# Nanobody variants against a Sel1 repeat protein

The target is a Sel1 repeat family protein from Morganellaceae: MKKLILSGLFSPVILFMFLTQPVRAANLEEMAQQGDADAMIVLSYKYLSEETSNGTEKAKYWLGKATDLGDTDAQGVLGTLYYTEKNYSAAEPLLTSACNHNNQPACKLLSGLQQQKKTQ

The starting nanobody, numbered sequentially along its chain, is: EVQLVESGGGVVQPGGSLRLSCAASGFIFSNTLMSWVRQAPGKGPEWVSSIVERYGLTMYADSVKGRFTISRDNSKNTLYLQMNSLRPEDTALYYCAKDNKEDDTFERSSQGTLVTVSS

Here is the predicted structure of the unmutated complex.
């Protein structure tokens, strides 16, 4: 099995992609610190997949940064996290904004959120 | 041992469709961040899409949004990429990649599957 590690001075898309013999650790955090919203979202997914005690907090941090940059996918993901925590007051504005920008998964969750408010 | 085996590539005309598959073994597939990456001739690698089973989260590069769909079947340990409305610029060698939870790397196979879009 081959392990692929890339690092570089290139765009975040290139850095995310691996060749057969890279030498350095992946630079998702470095790319996110440089303002790459896609890197922020991928990094948040990595933290969520690890299911560590602070993984969700780390994911929310980076999704929040991407949201501040105007990324509507990040708004939808962050809204989803708050929705699953039943924090509907935090989820609703994020899901509404993402839905208004044609994020259909956010629109579906927004509908479910509004139904939850009726049944409380 | 981690194994990732891509299939489903081929030659198609512009506007056509292909479905890529990635058979995975040697790790817990259901809880792993999985991605598709591609490399066009003479170019560096390009991330295409990622999926995390938790929360049903997917993400796509802007160049493929609305045309490509990533999915997974945990019962078959298989990752998919449905590619519709293919364009010549989608011509590339496609790889699936697995997040390596022990460091900041992704693991992929050495082979990939070739997609050629030409008239």
């Amino acid at each position: 099995m081959k392990k692929l590690i890339l690092s570089g001075l290139f765009s975040p898309v290139i850095l995310f992609m691996f060749l057969t013999q890279p030498v350095r650790a992946a630079n998702l955090e470095e790319m996110a610190q440089q303002g790459d919203a896609d890197a922020m979202i991928v990094l948040s997914y990595k933290y969520l997949s690890e299911e560590t005690s602070n993984g969700t907090e780390k994911a929310k941090y980076w999704l929040g940064k991407a949201t501040d940059l105007g990324d509507t996918d990040a708004q939808g993901v962050l809204g989803t996290l708050y929705y699953t925590e039943k924090n509907y007051s935090a989820a609703e504005p994020l899901l509404t904004s993402a839905c208004n920008h044609n994020n259909q998964p956010a629109c579906k969750l927004l509908s479910g959120l509004q139904q939850q408010k009726k049944t409380q | 041992e981690v194994q990732l085996v891509e299939s489903g590539g081929g030659v198609v005309q512009p506007g056509g469709s292909l479905r890529l598959s990635c058979a995975a073994s040697g790790f817990i597939f259901s809880n792993t961040l999985m991605s598709w990456v591609r490399q066009a001739p003479g170019k560096g690698p390009e991330w295409v899409s990622s999926i995390v089973e938790r929360y049903g989260l997917t993400m796509y590069a802007d160049s493929v949004k609305g045309r490509f769909t990533i999915s997974r079947d945990n019962s078959k340990n298989t990752l998919y990429l449905q590619m519709n409305s293919l364009r010549p610029e989608d011509t590339a060698l496609y790889y699936c990649a697995k997040d390596n939870k022990e460091d900041d790397t992704f693991e992929r196979s050495s082979q990939g599957t070739l997609v050629t879009v030409s008239s």

All structures and binding outcomes here are computed predictions, and none has been measured in an experiment.

## 1. N100D

Is the N100D variant predicted to bind worse than its parent, the starting nanobody?

Result: No, it is about equivalent. The substitution turns a neutral amide into a similarly sized acid. Neither version is placed reliably on the target, so there are no contacts to compare. The starting design remains the parent, meaning the best design so far.

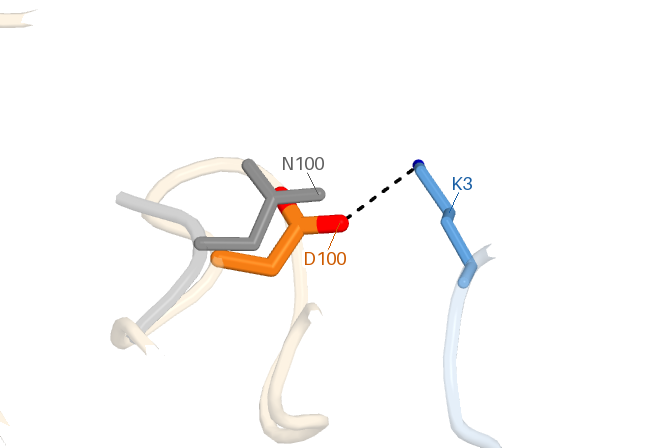
N100D is shown with target K3, with the old side chain in gray, the new one in orange and the target in blue. The close-ups each come from a single predicted structure, whose polar contacts are dashed; the text goes by what most predictions agree on, which may be fewer bonds.

## 2. V52T

Would V52T be expected to change how strongly the nanobody binds?

Result: Yes, predicted binding is weaker. Threonine keeps valine's branched shape but replaces a methyl with a hydroxyl, so polarity may be unwelcome here. Neither design docks convincingly enough to check this, and V52 stays.

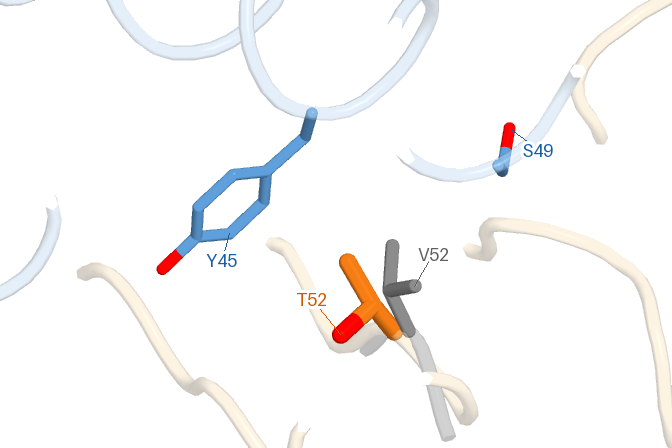
V52T is shown with target Y45 and S49.

## 3. L33Q

Does the L33Q variant retain less predicted affinity than the parent?

Result: Yes, it retains less. A polar amide replaces a hydrophobic side chain, but both binding modes are uncertain and no particular contact explains the loss. The parent keeps L33.

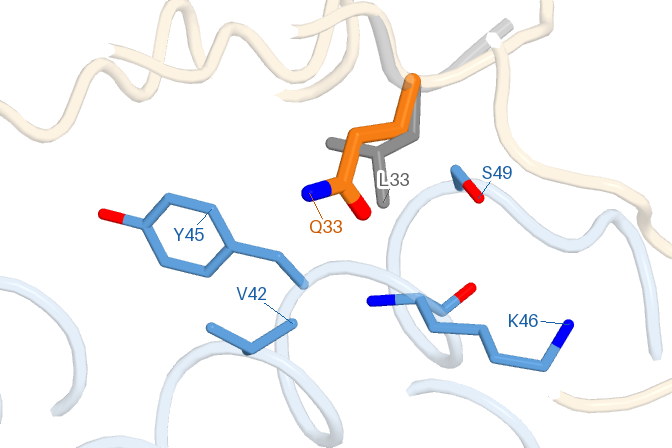
L33Q is shown with target V42, Y45, K46 and S49.

## 4. Y55S

Is the Y55S variant modelled as a poorer binder than the parent?

Result: Yes, it is worse. Serine keeps a hydroxyl but gives up the aromatic ring, which suggests that the ring is useful. Without a trustworthy placement for either design, that inference is tentative. The substitution is dropped.

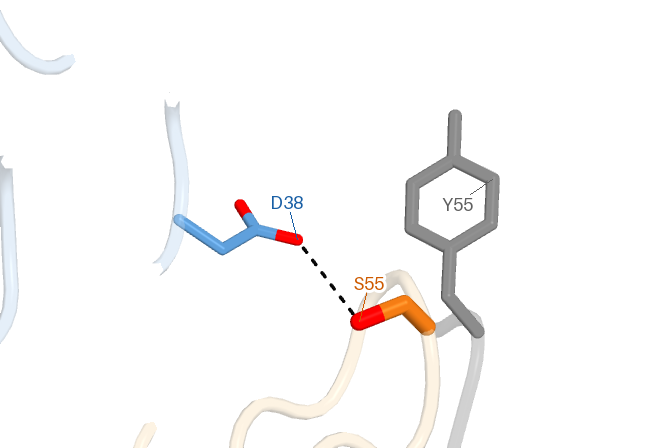
Y55S is shown with target D38, with the old binder laid onto the new pose.

## 5. L57I

Would L57I make any difference to predicted binding?

Result: Yes, it weakens it. Isoleucine is as large as leucine but branches closer to the backbone, so shape may matter here. The models are again too uncertain to supply contacts, and L57 stays.

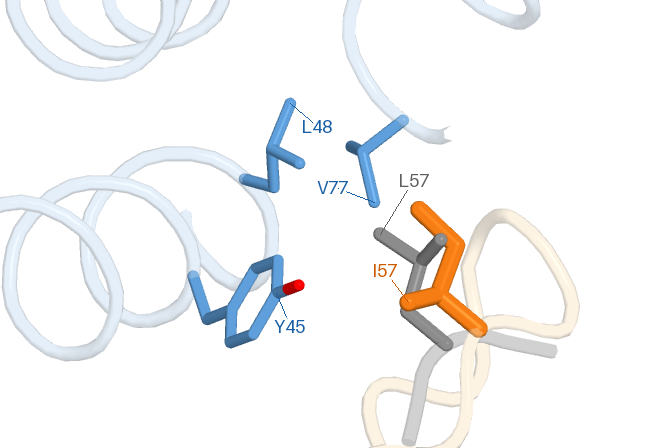
L57I is shown with target Y45, L48 and V77.

## 6. F106W+R108T

Does the F106W+R108T variant have less computed affinity than the parent?

Result: No, it has more. Unlike its parent, this variant settles into a credible position on the target. Its W106 lies against target L4 and V42, while its T108 only grazes L4.

The larger indole ring plausibly suits these hydrophobic side chains, but removing a long, charged arginine could also help. Because the substitutions come together, neither can be credited alone. Both pass into the new parent.

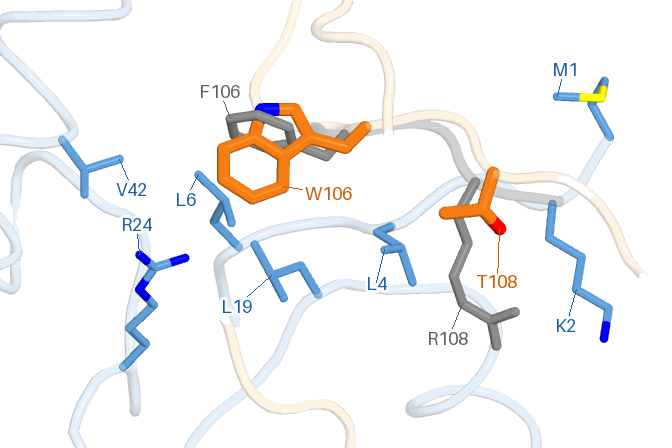
F106W+R108T is shown with target residues including L4, L6, L19, R24 and V42.

## 7. V52W

Is the V52W variant predicted to bind worse than the parent?

Result: Yes, far worse. The parent's V52 nestles against target Y45 and S49, whereas the tryptophan variant has no dependable docking position. The bulky ring probably does not fit. Taken with V52T, this suggests a site for a side chain that is both small and nonpolar. V52 is kept.

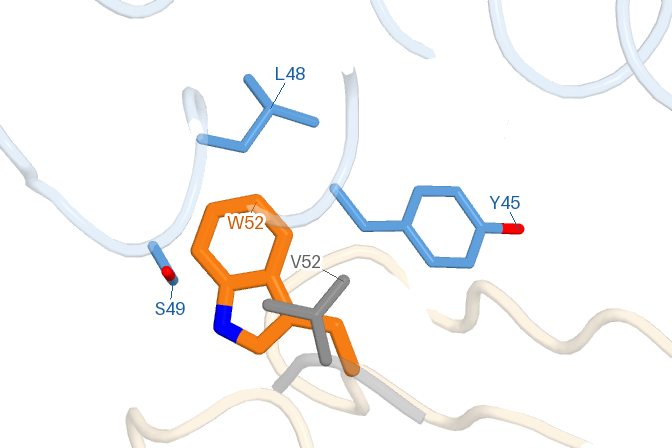
V52W is shown with target Y45, L48 and S49.

## 8. Y55F

Would Y55F alter the modelled strength of binding?

Result: Yes, it strengthens it. The parent's Y55 rests against target L48, T80, L81 and T84, and F55 keeps all of these except L48. The pose shifts, so that nanobody T105 gains a hydrogen bond to target R24 and nanobody V37 loses contact with target L4.

Together with Y55S, this suggests that the patch of leucines and threonines favors a ring and has no need of a hydroxyl, although the gain may partly arise elsewhere. This variant becomes the parent.

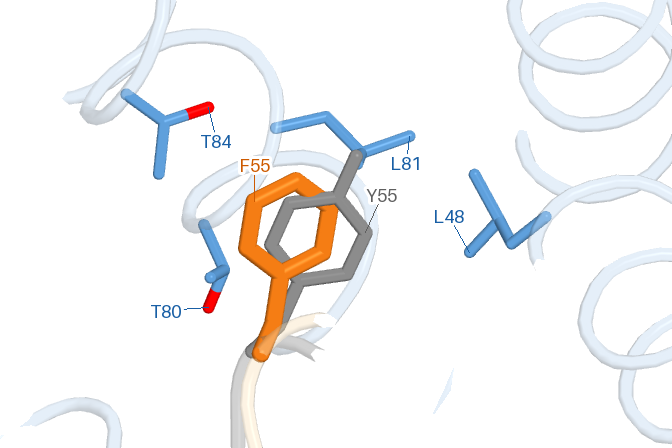
Y55F is shown with target L48, T80, L81 and T84.

## 9. L33F

Does the L33F variant hold less predicted affinity than the parent?

Result: Yes, far less. In the parent, L33 sits against target Y45 and K46. With phenylalanine, the nanobody can no longer be placed with confidence. Since polar glutamine also fares worse, the site seems to prefer a hydrophobic side chain without the bulk of a rigid ring. L33 stays.

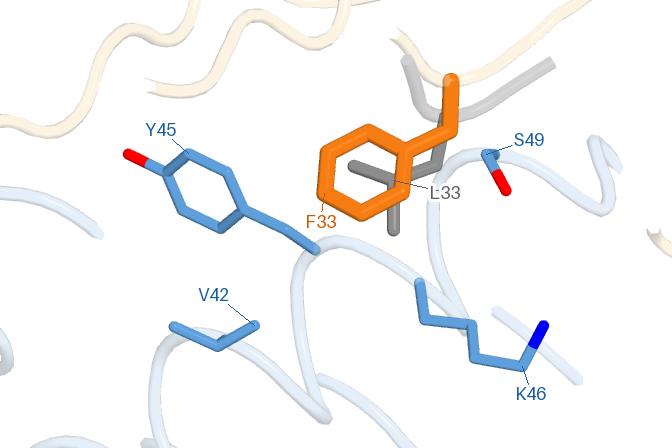
L33F is shown with target V42, Y45, K46 and S49.

## 10. R54F

Is the R54F variant expected to bind less well than the parent?

Result: Yes, by a wide margin. The parent's R54 lies along target L48 and E51, and it hydrogen-bonds to target T56 and the L48 backbone. Phenylalanine's side chain cannot donate such bonds, which may be why the variant lacks a well-defined binding mode. R54 is retained.

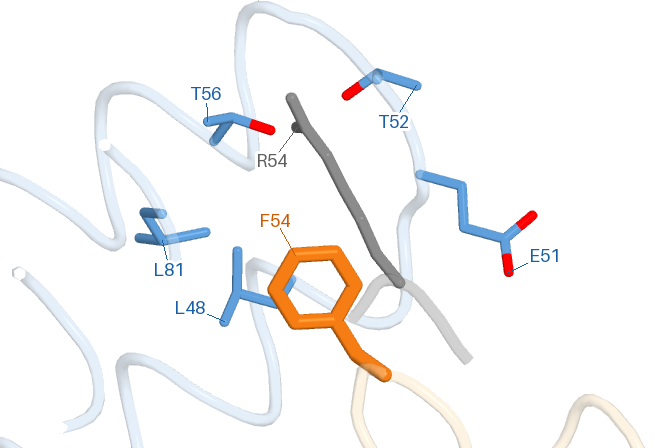
R54F is shown with target L48, E51, T52, T56 and L81.

## 11. L33I+L57G

Would L33I+L57G leave predicted binding any different from the parent's?

Result: Yes, it is far weaker. The parent's leucines both touch target Y45, with L33 also reaching target K46 and L57 reaching target V77. The variant cannot be positioned reliably. Isoleucine changes the branching at one site, and glycine removes the side chain at the other. Either could disrupt the packing around Y45, and their effects cannot be separated. Neither is kept.

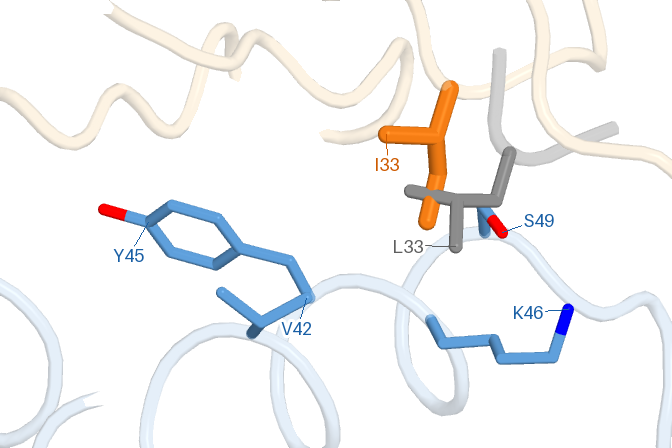
L33I is shown with target V42, Y45, K46 and S49.

## 12. M59Y

Does the M59Y variant retain less modelled affinity than the parent?

Result: No, it holds far more. The parent's M59 contacts target D38, I41 and Y45. Tyrosine preserves that packing, extends it to target D73 and adds a hydrogen bond to D38. A ring tipped with a hydroxyl appears well matched to a surface where hydrophobic and acidic residues meet. This variant is the new parent.

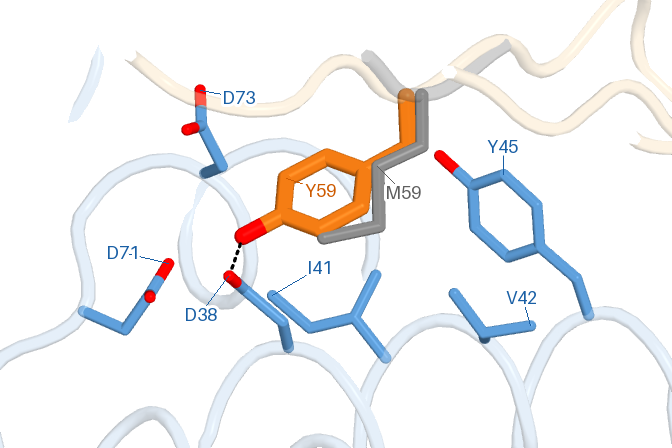
M59Y is shown with target D38, I41, V42, Y45, D71 and D73.

## 13. D104L

Is the D104L variant computed to be worse at binding than the parent?

Result: Yes, far worse. The parent's D104 touches target N27 and forms a salt bridge with target K46, though it also lies near the like charge of target E29. Leucine instead rests against target A26 and K46 and makes a backbone-to-backbone hydrogen bond with A26. The pose moves, and nanobody T105 loses contact with target R24.

The salt bridge seems to be worth more than the new contacts and any relief from repulsion. D104 stays.

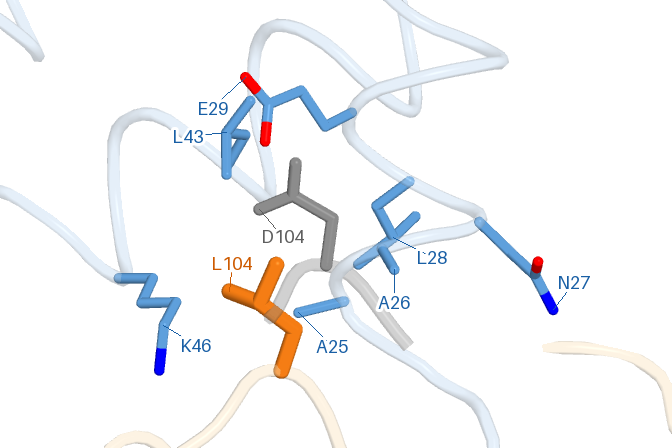
D104L is shown with target residues including A26, N27, E29 and K46.

## 14. D104K

Would D104K be predicted to change how tightly the nanobody binds?

Result: Yes, it is predicted to bind more weakly. Lysine touches target E29 but gives up the N27 contact and the salt bridge to K46. As the nanobody shifts, its D103 loses a backbone hydrogen bond to target K46, and its T105 parts from target R24.

Both replacements of D104 break the same bridge, which suggests that pairing with K46 matters more than accommodating E29. The parent is unchanged.

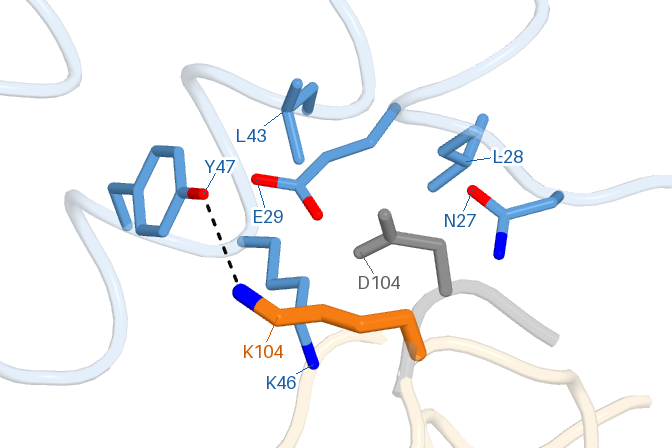
D104K is shown with target residues including N27, E29 and K46.

## 15. S50M+D103G

Does the S50M+D103G variant have less predicted affinity than the parent?

Result: Yes, far less. Methionine keeps serine's contact with target V42 and adds target Y45. Glycine keeps the backbone hydrogen bond to target K46 but loses aspartate's salt bridge to target R24. In the altered pose, nanobody F55 reaches target L48, but nanobody W47 leaves target D38 and V42, and nanobody V52 leaves target S49.

Crowding by methionine, the lost bridge or both could be responsible. Neither substitution is carried forward.

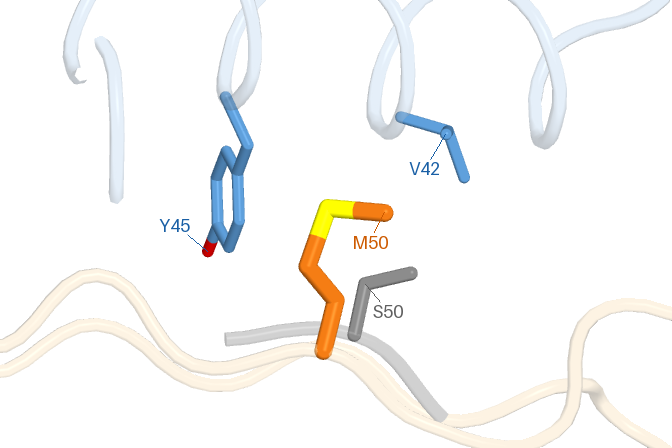
S50M is shown with target V42 and Y45.

## 16. K101Q

Is the K101Q variant predicted to be a poorer binder than the parent?

Result: Yes, it is worse. The parent's K101 hydrogen-bonds to target S49, whereas glutamine only brushes target K46 and S49. The pose shifts, and nanobody T105 again loses target R24. The shorter side chain may be unable to reach its partner for a hydrogen bond. K101 is kept.

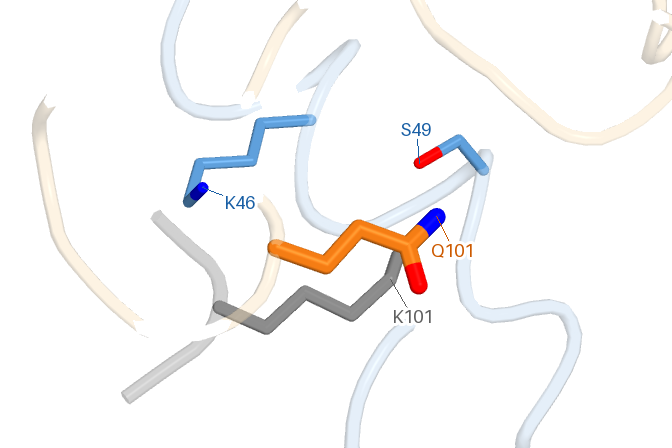
K101Q is shown with target K46 and S49.

## The best design and what the target favors

The best design overall carries Y55F+M59Y+F106W+R108T: EVQLVESGGGVVQPGGSLRLSCAASGFIFSNTLMSWVRQAPGKGPEWVSSIVERFGLTYYADSVKGRFTISRDNSKNTLYLQMNSLRPEDTALYYCAKDNKEDDTWETSSQGTLVTVSS

It is predicted to bind far better than the starting nanobody, with moderate confidence in the modelled interface.

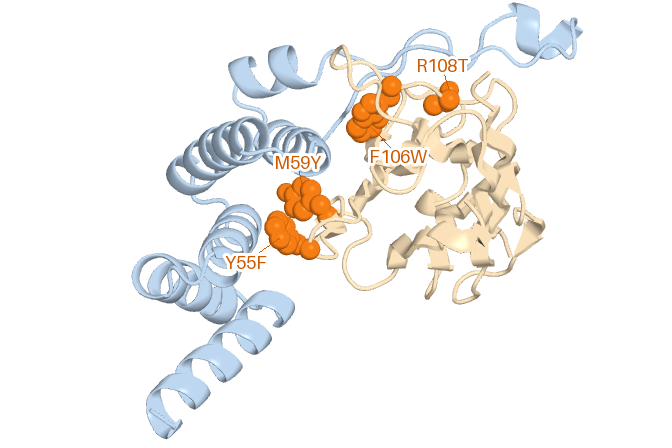
The whole final complex is shown with the target in pale blue, the nanobody in pale orange and the side chains that differ from the start as orange spheres.

The predictions favor close packing around target V42, Y45 and K46. On the nanobody, that means leucines at 33 and 57, a small nonpolar residue at 52, and W47, S50 and W106 against V42, although W106 is tested only alongside T108. They also favor a plain aromatic ring at 55 against target L81 and T84, and a tyrosine at 59 that both packs and hydrogen-bonds to target D38.

Around this core, the models prefer specific polar partners. Nanobody R54 bonds to target T56 and the L48 backbone, and nanobody K101 bonds to target S49. Acids at nanobody positions 99 and 104 pair with target K46, and another at 103 pairs with target R24.

The predictions argue against adding bulk or polarity at 33 and 52, reshaping the leucine at 57, removing the ring at 55, or giving up the hydrogen bonds and salt bridges made by the nanobody's charged side chains.